User: The target is a DUF2867 domain-containing protein from Pseudoxanthomonas.

Target sequence: MTRLSRARTCAVPADSALRPAVGGAYFAHCAGIALPCAPASALQAYRDLAALVPGWFEGLMGMRNRAMRMLGMKDLGRIGATGAGDVCVGDKIGIFTVFGHTPDEIVLGDEDRHLRVTLSLQLKREDGAARLYCATVVERPNRLGRFYMLPVNPIHRLIVPYLLEHYARRLRDEHAPSTKDTP

Starting nanobody, numbered sequentially along the chain: QVQLVETGGGLVQAGGSLRLSCAASGRIFNLLVMAWFRQAPGTEREFVALIDGEGRTDYADSVKGRFVISRDNDKNMAYLQMNSLKSEDTAIYYCGAGLPFPGIDLRDASSYNYWGQGTQVTVSS

Folding the sequences together gives this model.
């Protein structure tokens, strides 16, 4: 039986493509988790995590998007609308634009006139399992962007570990041997 | 999108110097490895130098000690200072940019997603 994984705050891995942005960031957060089996790719892990975003959080993003349109800022769309198939640099998946990806790491982000957000998902594979790291960096916020980050910081520190743990449980349940006759 | 534009090429006498500039547009310059490659007629692009977002550098053996790569993240610029130029340095010089994913060979042109149009450097003997 695979133990239930907990997401832990950690340093952005030294070999992550996002690492150079950490030192100058207004906000940086990385959470890591052990996965019981490796997803096919970092892109797939991103899609799986985006699909697990709770409806109440999509609702909060909807209210945020409406407020941003009132301030002349762009609407990011829906987090869970990530599509399927291969992606190219420059494509939008979910709320972010892809800056690059390999099977083991995807870097995405968005920028508006108030702040720049960059996210990395990195897989470190081991013996049929993996560790997954979700790193987020926010740079160059103006005054409105800093004000926006006041509630986003604590929410981010809660939602990212939640998604990682839920994903690990889902992978365990989908890829573990069946024990249907176990009470 | 990142767009790259090279400037600073030209004709120079052997032993002389040139400074190439690469202007980048786009939102992720500080994450990008910036590199210079060169291509003489009838050859493949050859690695010259690279500099990562943290300022760490690497050079081809043929230019080490003569060329200096640098970057200015505030201006989204990368530079190649070329000193003690030789006739074999004659080539079109291309600025490339890419994300430094683990396991990628940064000396390989295929690791770079963005390219400029190139600038000609000609070294007369």
């Amino acid at each position: 039986m695979t133990r239930l994984s907990r997401a832990r705050t950690c340093a952005v891995p030294a070999d992550s493509a996002l690492r150079p942005a950490v030192g100058g960031a207004y906000f940086a957060h990385c959470a890591g988790i052990a996965l019981p089996c490796a997803p096919a790719s970092a892109l797939q892990a991103y899609r799986d995590l985006a699909a697990l975003v709770p409806g109440w959080f999509e609702g909060l993003m909807g209210m945020r998007n409406r407020a941003m349109r009132m301030l002349g800022m762009k609407d990011l769309g829906r987090i869970g609308a990530t599509g399927a198939g291969d992606v190219c640099v420059g494509d939008k998946i979910g709320i972010f634009t892809v800056f690059g990806h390999t099977p083991d790491e995807i870097v995405l982000g968005d920028e508006d006139r108030h702040l720049r957000v960059t996210l990395s998902l990195q897989l470190k594979r081991e013996d049929g399992a993996a560790r997954l790291y979700c790193a987020t960096v926010v740079e160059r916020p103006n005054r409105l962007g800093r004000f926006y980050m006041l509630p986003v910081n604590p929410i981010h520190r809660l939602i990212v570990p939640y998604l990682l743990e839920h994903y690990a449980r889902r992978l365990r349940d989908e890829h573990a041997p069946s024990t249907k006759d176990t009470p | 999108q990142v767009q790259l534009v090279e400037t600073g090429g030209g004709l120079v006498q052997a032993g002389g110097s040139l400074r190439l500039s690469c202007a980048a547009s786009g939102r992720i310059f500080n994450l990008l490895v910036m590199a210079w490659f060169r291509q003489a007629p009838g050859t493949e692009r050859e690695f010259v130098a690279l500099i990562d977002g943290e300022g760490r550098t690497d050079y081809a053996d043929s230019v080490k000690g003569r060329f200096v790569i640098s970057r200015d993240n505030d201006k989204n610029m990368a530079y190649l200072q070329m000193n003690s130029l030789k006739s074999e340095d004659t080539a079109i010089y291309y600025c490339g940019a890419g994300l430094p994913f683990p396991g990628i060979d940064l000396r390989d042109a295929s690791s770079y997603n963005y390219w400029g149009q190139g600038t000609q450097v000609t070294v007369s003997s």

Reply: Every structure and binding outcome here comes from computation rather than from experiment.

User: Does L31→D impair binding of this nanobody to the target?

Reply: Yes, binding is predicted to be severely impaired. The binder's L31, in CDR1, rests against the target's L18 and the helix residues P20 and A21. With aspartate there, the mutant has no reliable bound arrangement, so its contacts are unknown. A likely reason is that a carboxylate must give up water to enter this nonpolar patch and gets little in return. The starting design remains the running best.

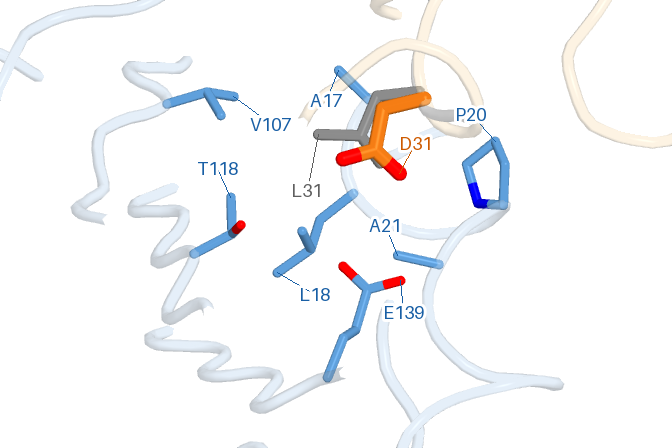
L31→D overlaid on the earlier design's pose near the target's L18, P20 and A21, with the old side chain gray, the new one orange and target residues blue. The close-ups each come from a single predicted structure, whose polar contacts are dashed; the discussion ignores those that don't recur across predictions.

User: Is L99→Y bad news for binding?

Reply: Yes, the prediction is very bad news. The binder's L99, in CDR3, nestles against F99 and V107 on the target's strands. The tyrosine mutant cannot be placed on the target with any certainty. Tyrosine is longer, more rigid and tipped with a hydroxyl, so it may not fit a space that suits leucine. The binder keeps L99.

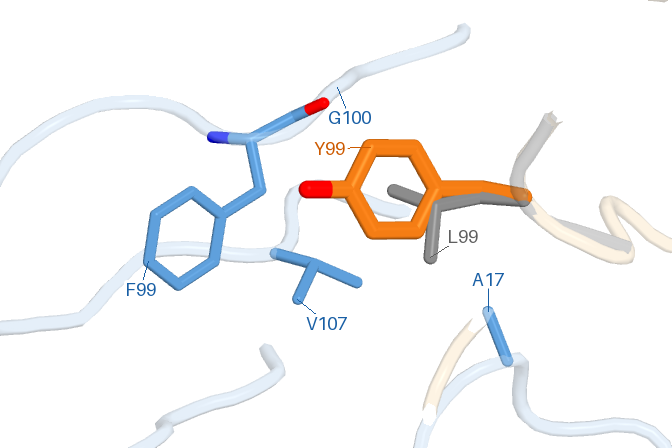
L99→Y overlaid on the earlier design's pose, beside the target's A17, F99, G100 and V107.

User: Rate L31→V as a modification to binding.

Reply: Neutral, most likely, as the mutant is predicted to bind about as well as the running best. Valine still touches the target's L18 and A21, although it no longer reaches P20. This suggests that a somewhat smaller hydrophobic side chain is enough here. With nothing gained, leucine stays.

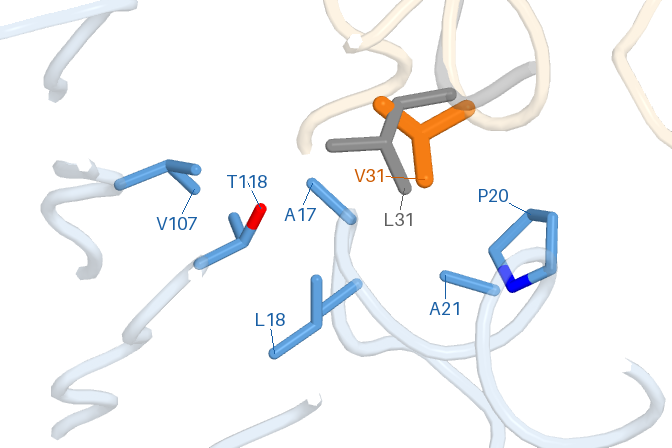
L31→V among the target's L18, P20 and A21.

User: Does G53→P impair binding?

Reply: No, it improves predicted binding. The binder's G53, in CDR2, has no lasting contact with the target, whereas proline lies against the target's P20. That extends the nonpolar surface engaged next to the binder's L31. Proline also restricts a backbone that glycine leaves flexible, which may help hold the loop in position. This mutant becomes the running best.

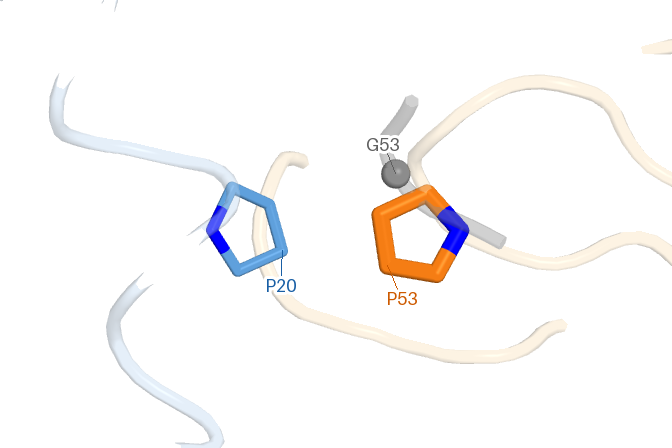
G53→P beside the target's P20.

User: Would F101→M be bad news for binding?

Reply: Yes, it is predicted to be bad news. The binder's F101, in CDR3, spreads across the target's A17, G100, H101, T102, E105 and V107. Methionine keeps G100, H101, T102 and E105 but loses the nonpolar A17 and V107. A slim, flexible chain seems to cover this surface less well than a broad aromatic ring, even though both are hydrophobic. F101 is retained.

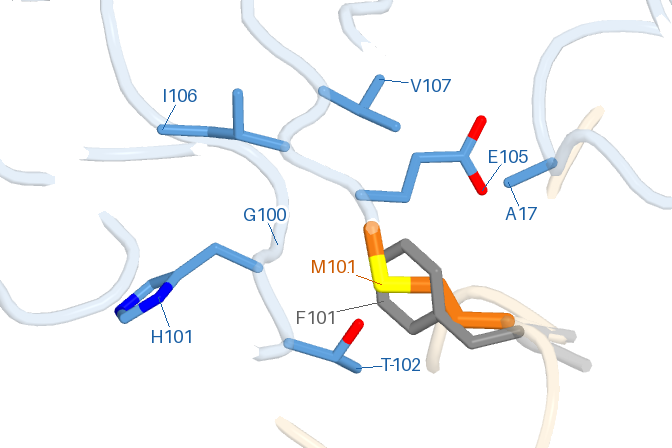
F101→M with the target's A17, G100, H101, T102, E105 and V107.

User: How would you rate L31→P?

Reply: Harmful, most likely, with weaker predicted binding than the running best. Proline touches the target's L18 and A21 and misses P20, just as valine does, so the local contacts do not explain the drop. Other parts of the binder also let go: I28 leaves the target's F99, L99 leaves the target's A17, and Y114 loses a hydrogen bond to the backbone of the target's F99. Proline may reshape CDR1 enough to shift how the nanobody sits. The substitution is dropped.

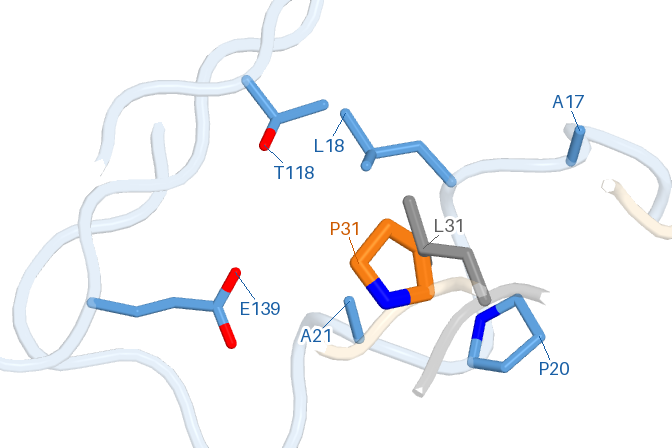
L31→P near the target's L18, P20 and A21.

User: Does L31→K impair binding?

Reply: Yes, the computed loss is large. Leucine's fit against the target's L18, P20 and A21 gives way to a complex too uncertain to interpret. Since lysine and aspartate both fare so poorly, the trouble is probably charge of either sign on this nonpolar patch. The running best is unchanged.

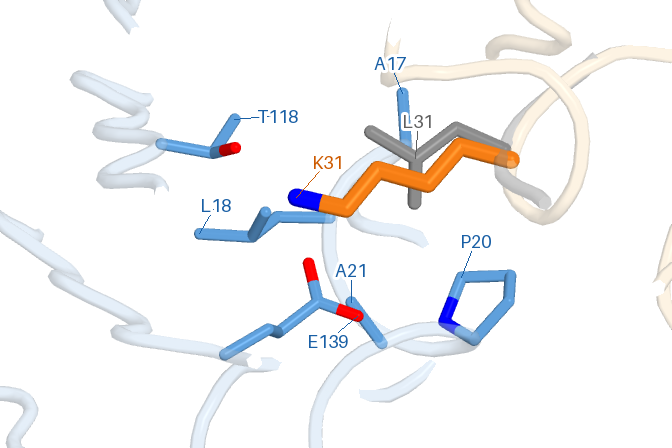
L31→K overlaid on the earlier design's pose, near the target's L18, P20, A21 and E139.

User: Is P100→R bad news for binding?

Reply: No, the prediction is good news. In the running best, the binder's P100 in CDR3 only grazes the target's D15 and A17, and arginine does the same. Meanwhile the binder's L99 loses its contact with the target's A17, so the contacts do not account for the gain. A positive charge near the acidic D15 might help, as might a freer backbone, but both ideas are speculative. R100 joins P53 in the running best.

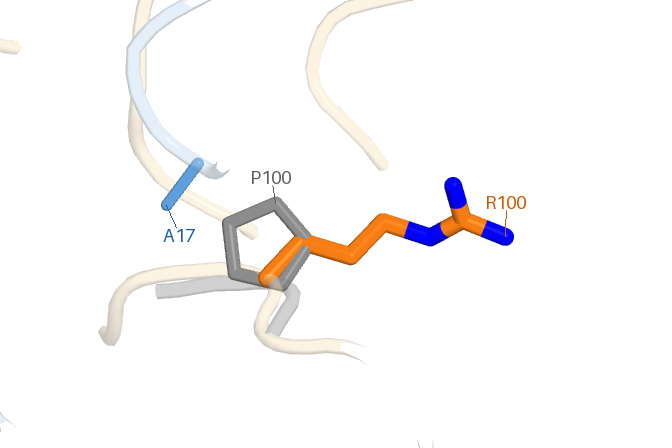
P100→R beside the target's A17.

User: Rate L31→E for its effect on binding.

Reply: Very harmful, going by the prediction. No dependable bound structure emerges to replace the one in which leucine meets the target's L18, P20 and A21. Glutamate reaches farther than aspartate, but the extra length evidently does not make a carboxylate acceptable on this hydrophobic surface. The binder keeps L31.

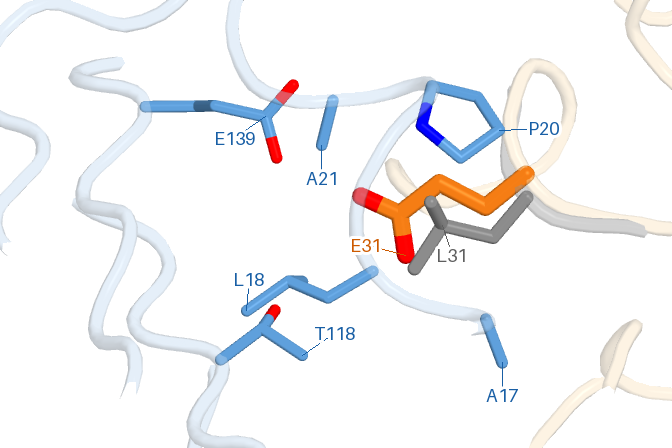
L31→E overlaid on the earlier design's pose, near the target's L18, P20 and A21.

User: Does P102→R impair binding?

Reply: No, binding is predicted to improve. The binder's P102, in CDR3, simply leans on the target's D15. Arginine preserves that contact, forms salt bridges with the target's loop residues D15 and D104, and hydrogen-bonds to the backbone of the target's L123. Its long side chain ends in a positively charged group that can donate several hydrogen bonds, which plausibly suits this acidic spot far better than proline's ring. The running best now carries P53, R100 and R102.

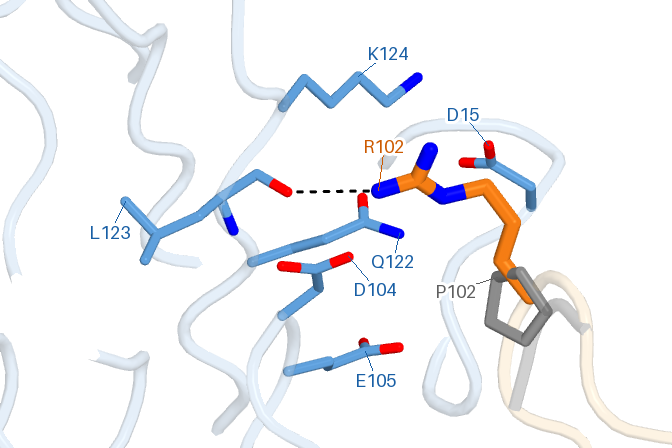
P102→R with the target's D15, D104 and L123.

User: Would F101→A be bad news?

Reply: Yes, very bad news for predicted binding. Alanine removes the ring that covers the target's A17, G100, H101, T102, E105 and V107, and the mutant has no trustworthy binding geometry. The loss is greater than with methionine, which suggests that the binder depends on a large side chain here as an anchor. F101 stays.

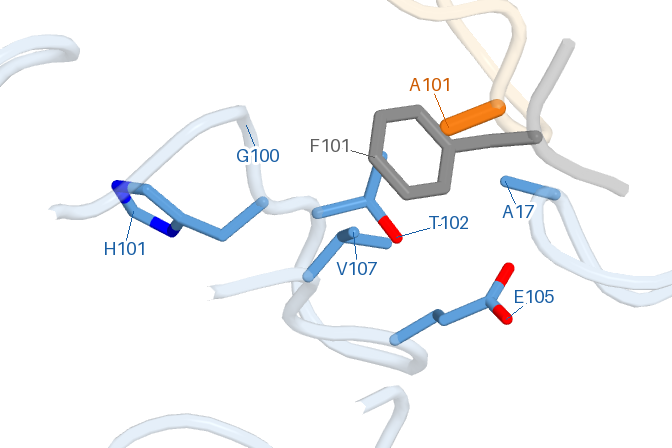
F101→A with the target's A17, G100, H101, T102, E105 and V107.

User: How do you rate Y114→N?

Reply: Neutral, most likely, since computed binding hardly moves. The binder's Y114, in CDR3, lies against the target's V89 and hydrogen-bonds to the backbone of the target's F99. The shorter asparagine makes no persistent contact with the target. These interactions therefore appear dispensable, a reminder that a contact in a model need not contribute much. The running best keeps its tyrosine.

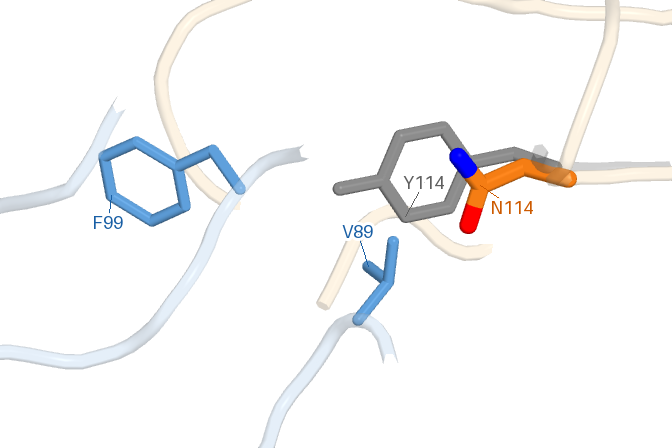
Y114→N near the target's V89 and F99.

User: Does R27→Q impair binding?

Reply: No, predicted binding is left essentially intact. The binder's R27, in CDR1, rests against the target's E111 and forms a salt bridge with it, while its backbone hydrogen-bonds to the target's R116. Glutamine gives up the salt bridge but preserves both the side-chain contact and the backbone bond. The charge pair seems to add little, perhaps because water competes for it. The substitution is not carried forward.

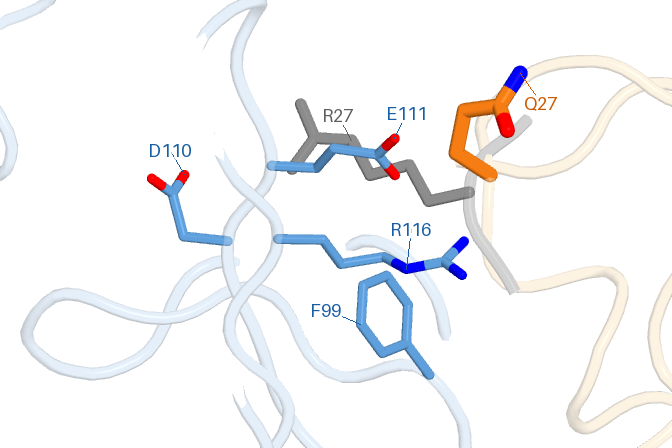
R27→Q with the target's E111 and R116.

User: Is L99→N bad news for binding?

Reply: Yes, it is predicted to be very bad news. Where leucine fits against the target's F99 and V107, asparagine merely brushes the target's A17, F99 and G100 and loses V107. The binder's R27 also ends up near the target's K74, bringing positive charges together. Asparagine is close to leucine in size but polar. Taken with the tyrosine result, this suggests that the site needs both hydrophobic character and the right shape. L99 is retained.

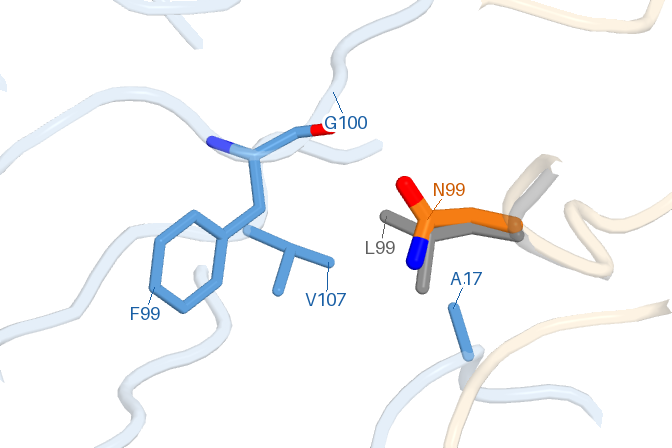
L99→N with the target's A17, F99, G100 and V107.

User: Rate R56→N as a change to binding.

Reply: Neutral, most likely, with a prediction about level with the running best. The binder's position 56 is in CDR2, but neither arginine nor asparagine there engages the target consistently. Removing the charge thus has no evident interaction to break. R56 stays.

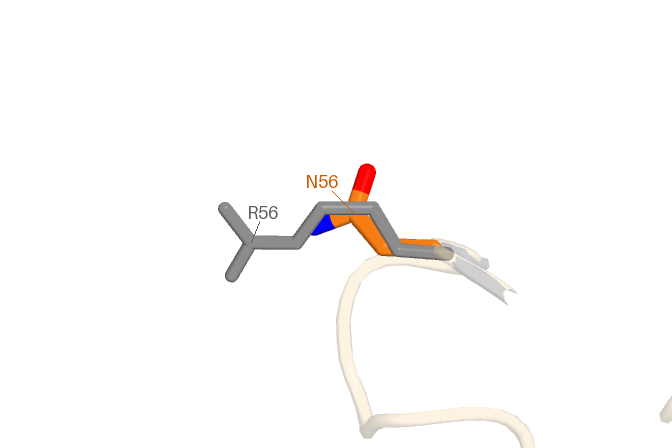
R56→N, with no target residue close enough to be drawn.

User: Does F101→S impair binding?

Reply: Yes, modelled binding falls sharply. Serine makes a hydrogen bond to the target's E105, but the ring's broad contact with the target's A17, G100, H101, T102, E105 and V107 is gone. As with alanine, a small side chain probably leaves too much of this surface uncovered, and the polar bond does not compensate. The binder keeps F101.

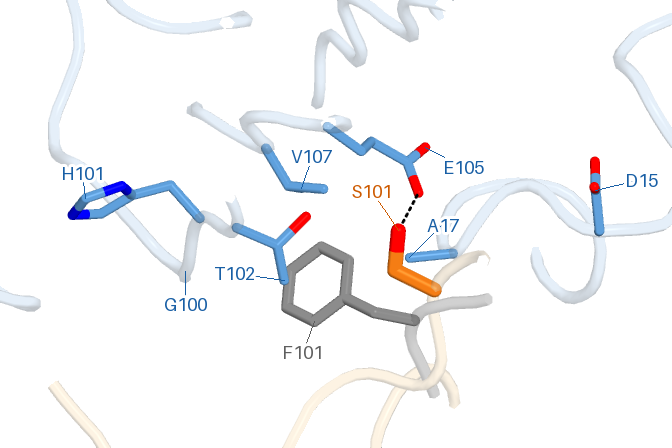
F101→S with the target's A17, G100, H101, T102, E105 and V107.

User: Which design comes out best overall, and what does this target want from a binder?

Reply: The best design combines G53→P, P100→R and P102→R. It is predicted to bind far better than the starting nanobody, and its interface is modelled with confidence.

Its sequence is: QVQLVETGGGLVQAGGSLRLSCAASGRIFNLLVMAWFRQAPGTEREFVALIDPEGRTDYADSVKGRFVISRDNDKNMAYLQMNSLKSEDTAIYYCGAGLRFRGIDLRDASSYNYWGQGTQVTVSS

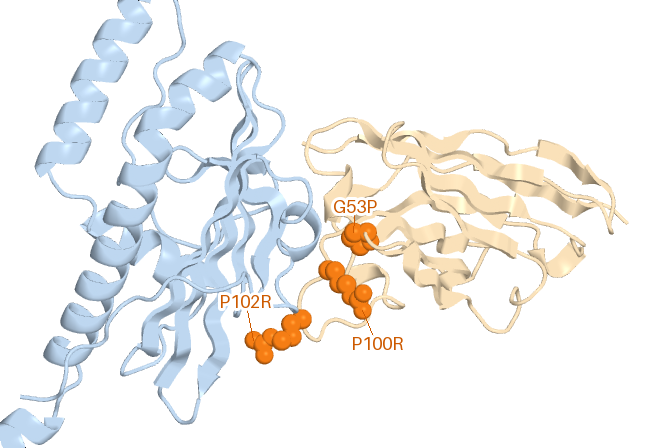
The whole final complex, with the target pale blue, the binder pale orange and the side chains that differ from the start as orange spheres.

The predictions favor a hydrophobic core built on the binder's positions 31, 99 and 101. Position 101 does best with phenylalanine's broad ring, reaching from the target's A17 across G100, H101 and T102 to E105 and V107. Position 99 favors leucine against the target's F99 and V107. Position 31 takes leucine or valine against the target's L18 and A21, and proline at the binder's position 53 adds contact with the nearby P20.

Around that core, the predictions favor arginine at the binder's position 102, where it pairs with the target's D15 and D104, and at position 100, for reasons that remain unclear. The binder's positions 27, 56 and 114 each tolerate the polar replacement tried. The changes to avoid, by these predictions, are a charge or proline at 31, tyrosine or asparagine at 99, and a slimmer or smaller side chain at 101.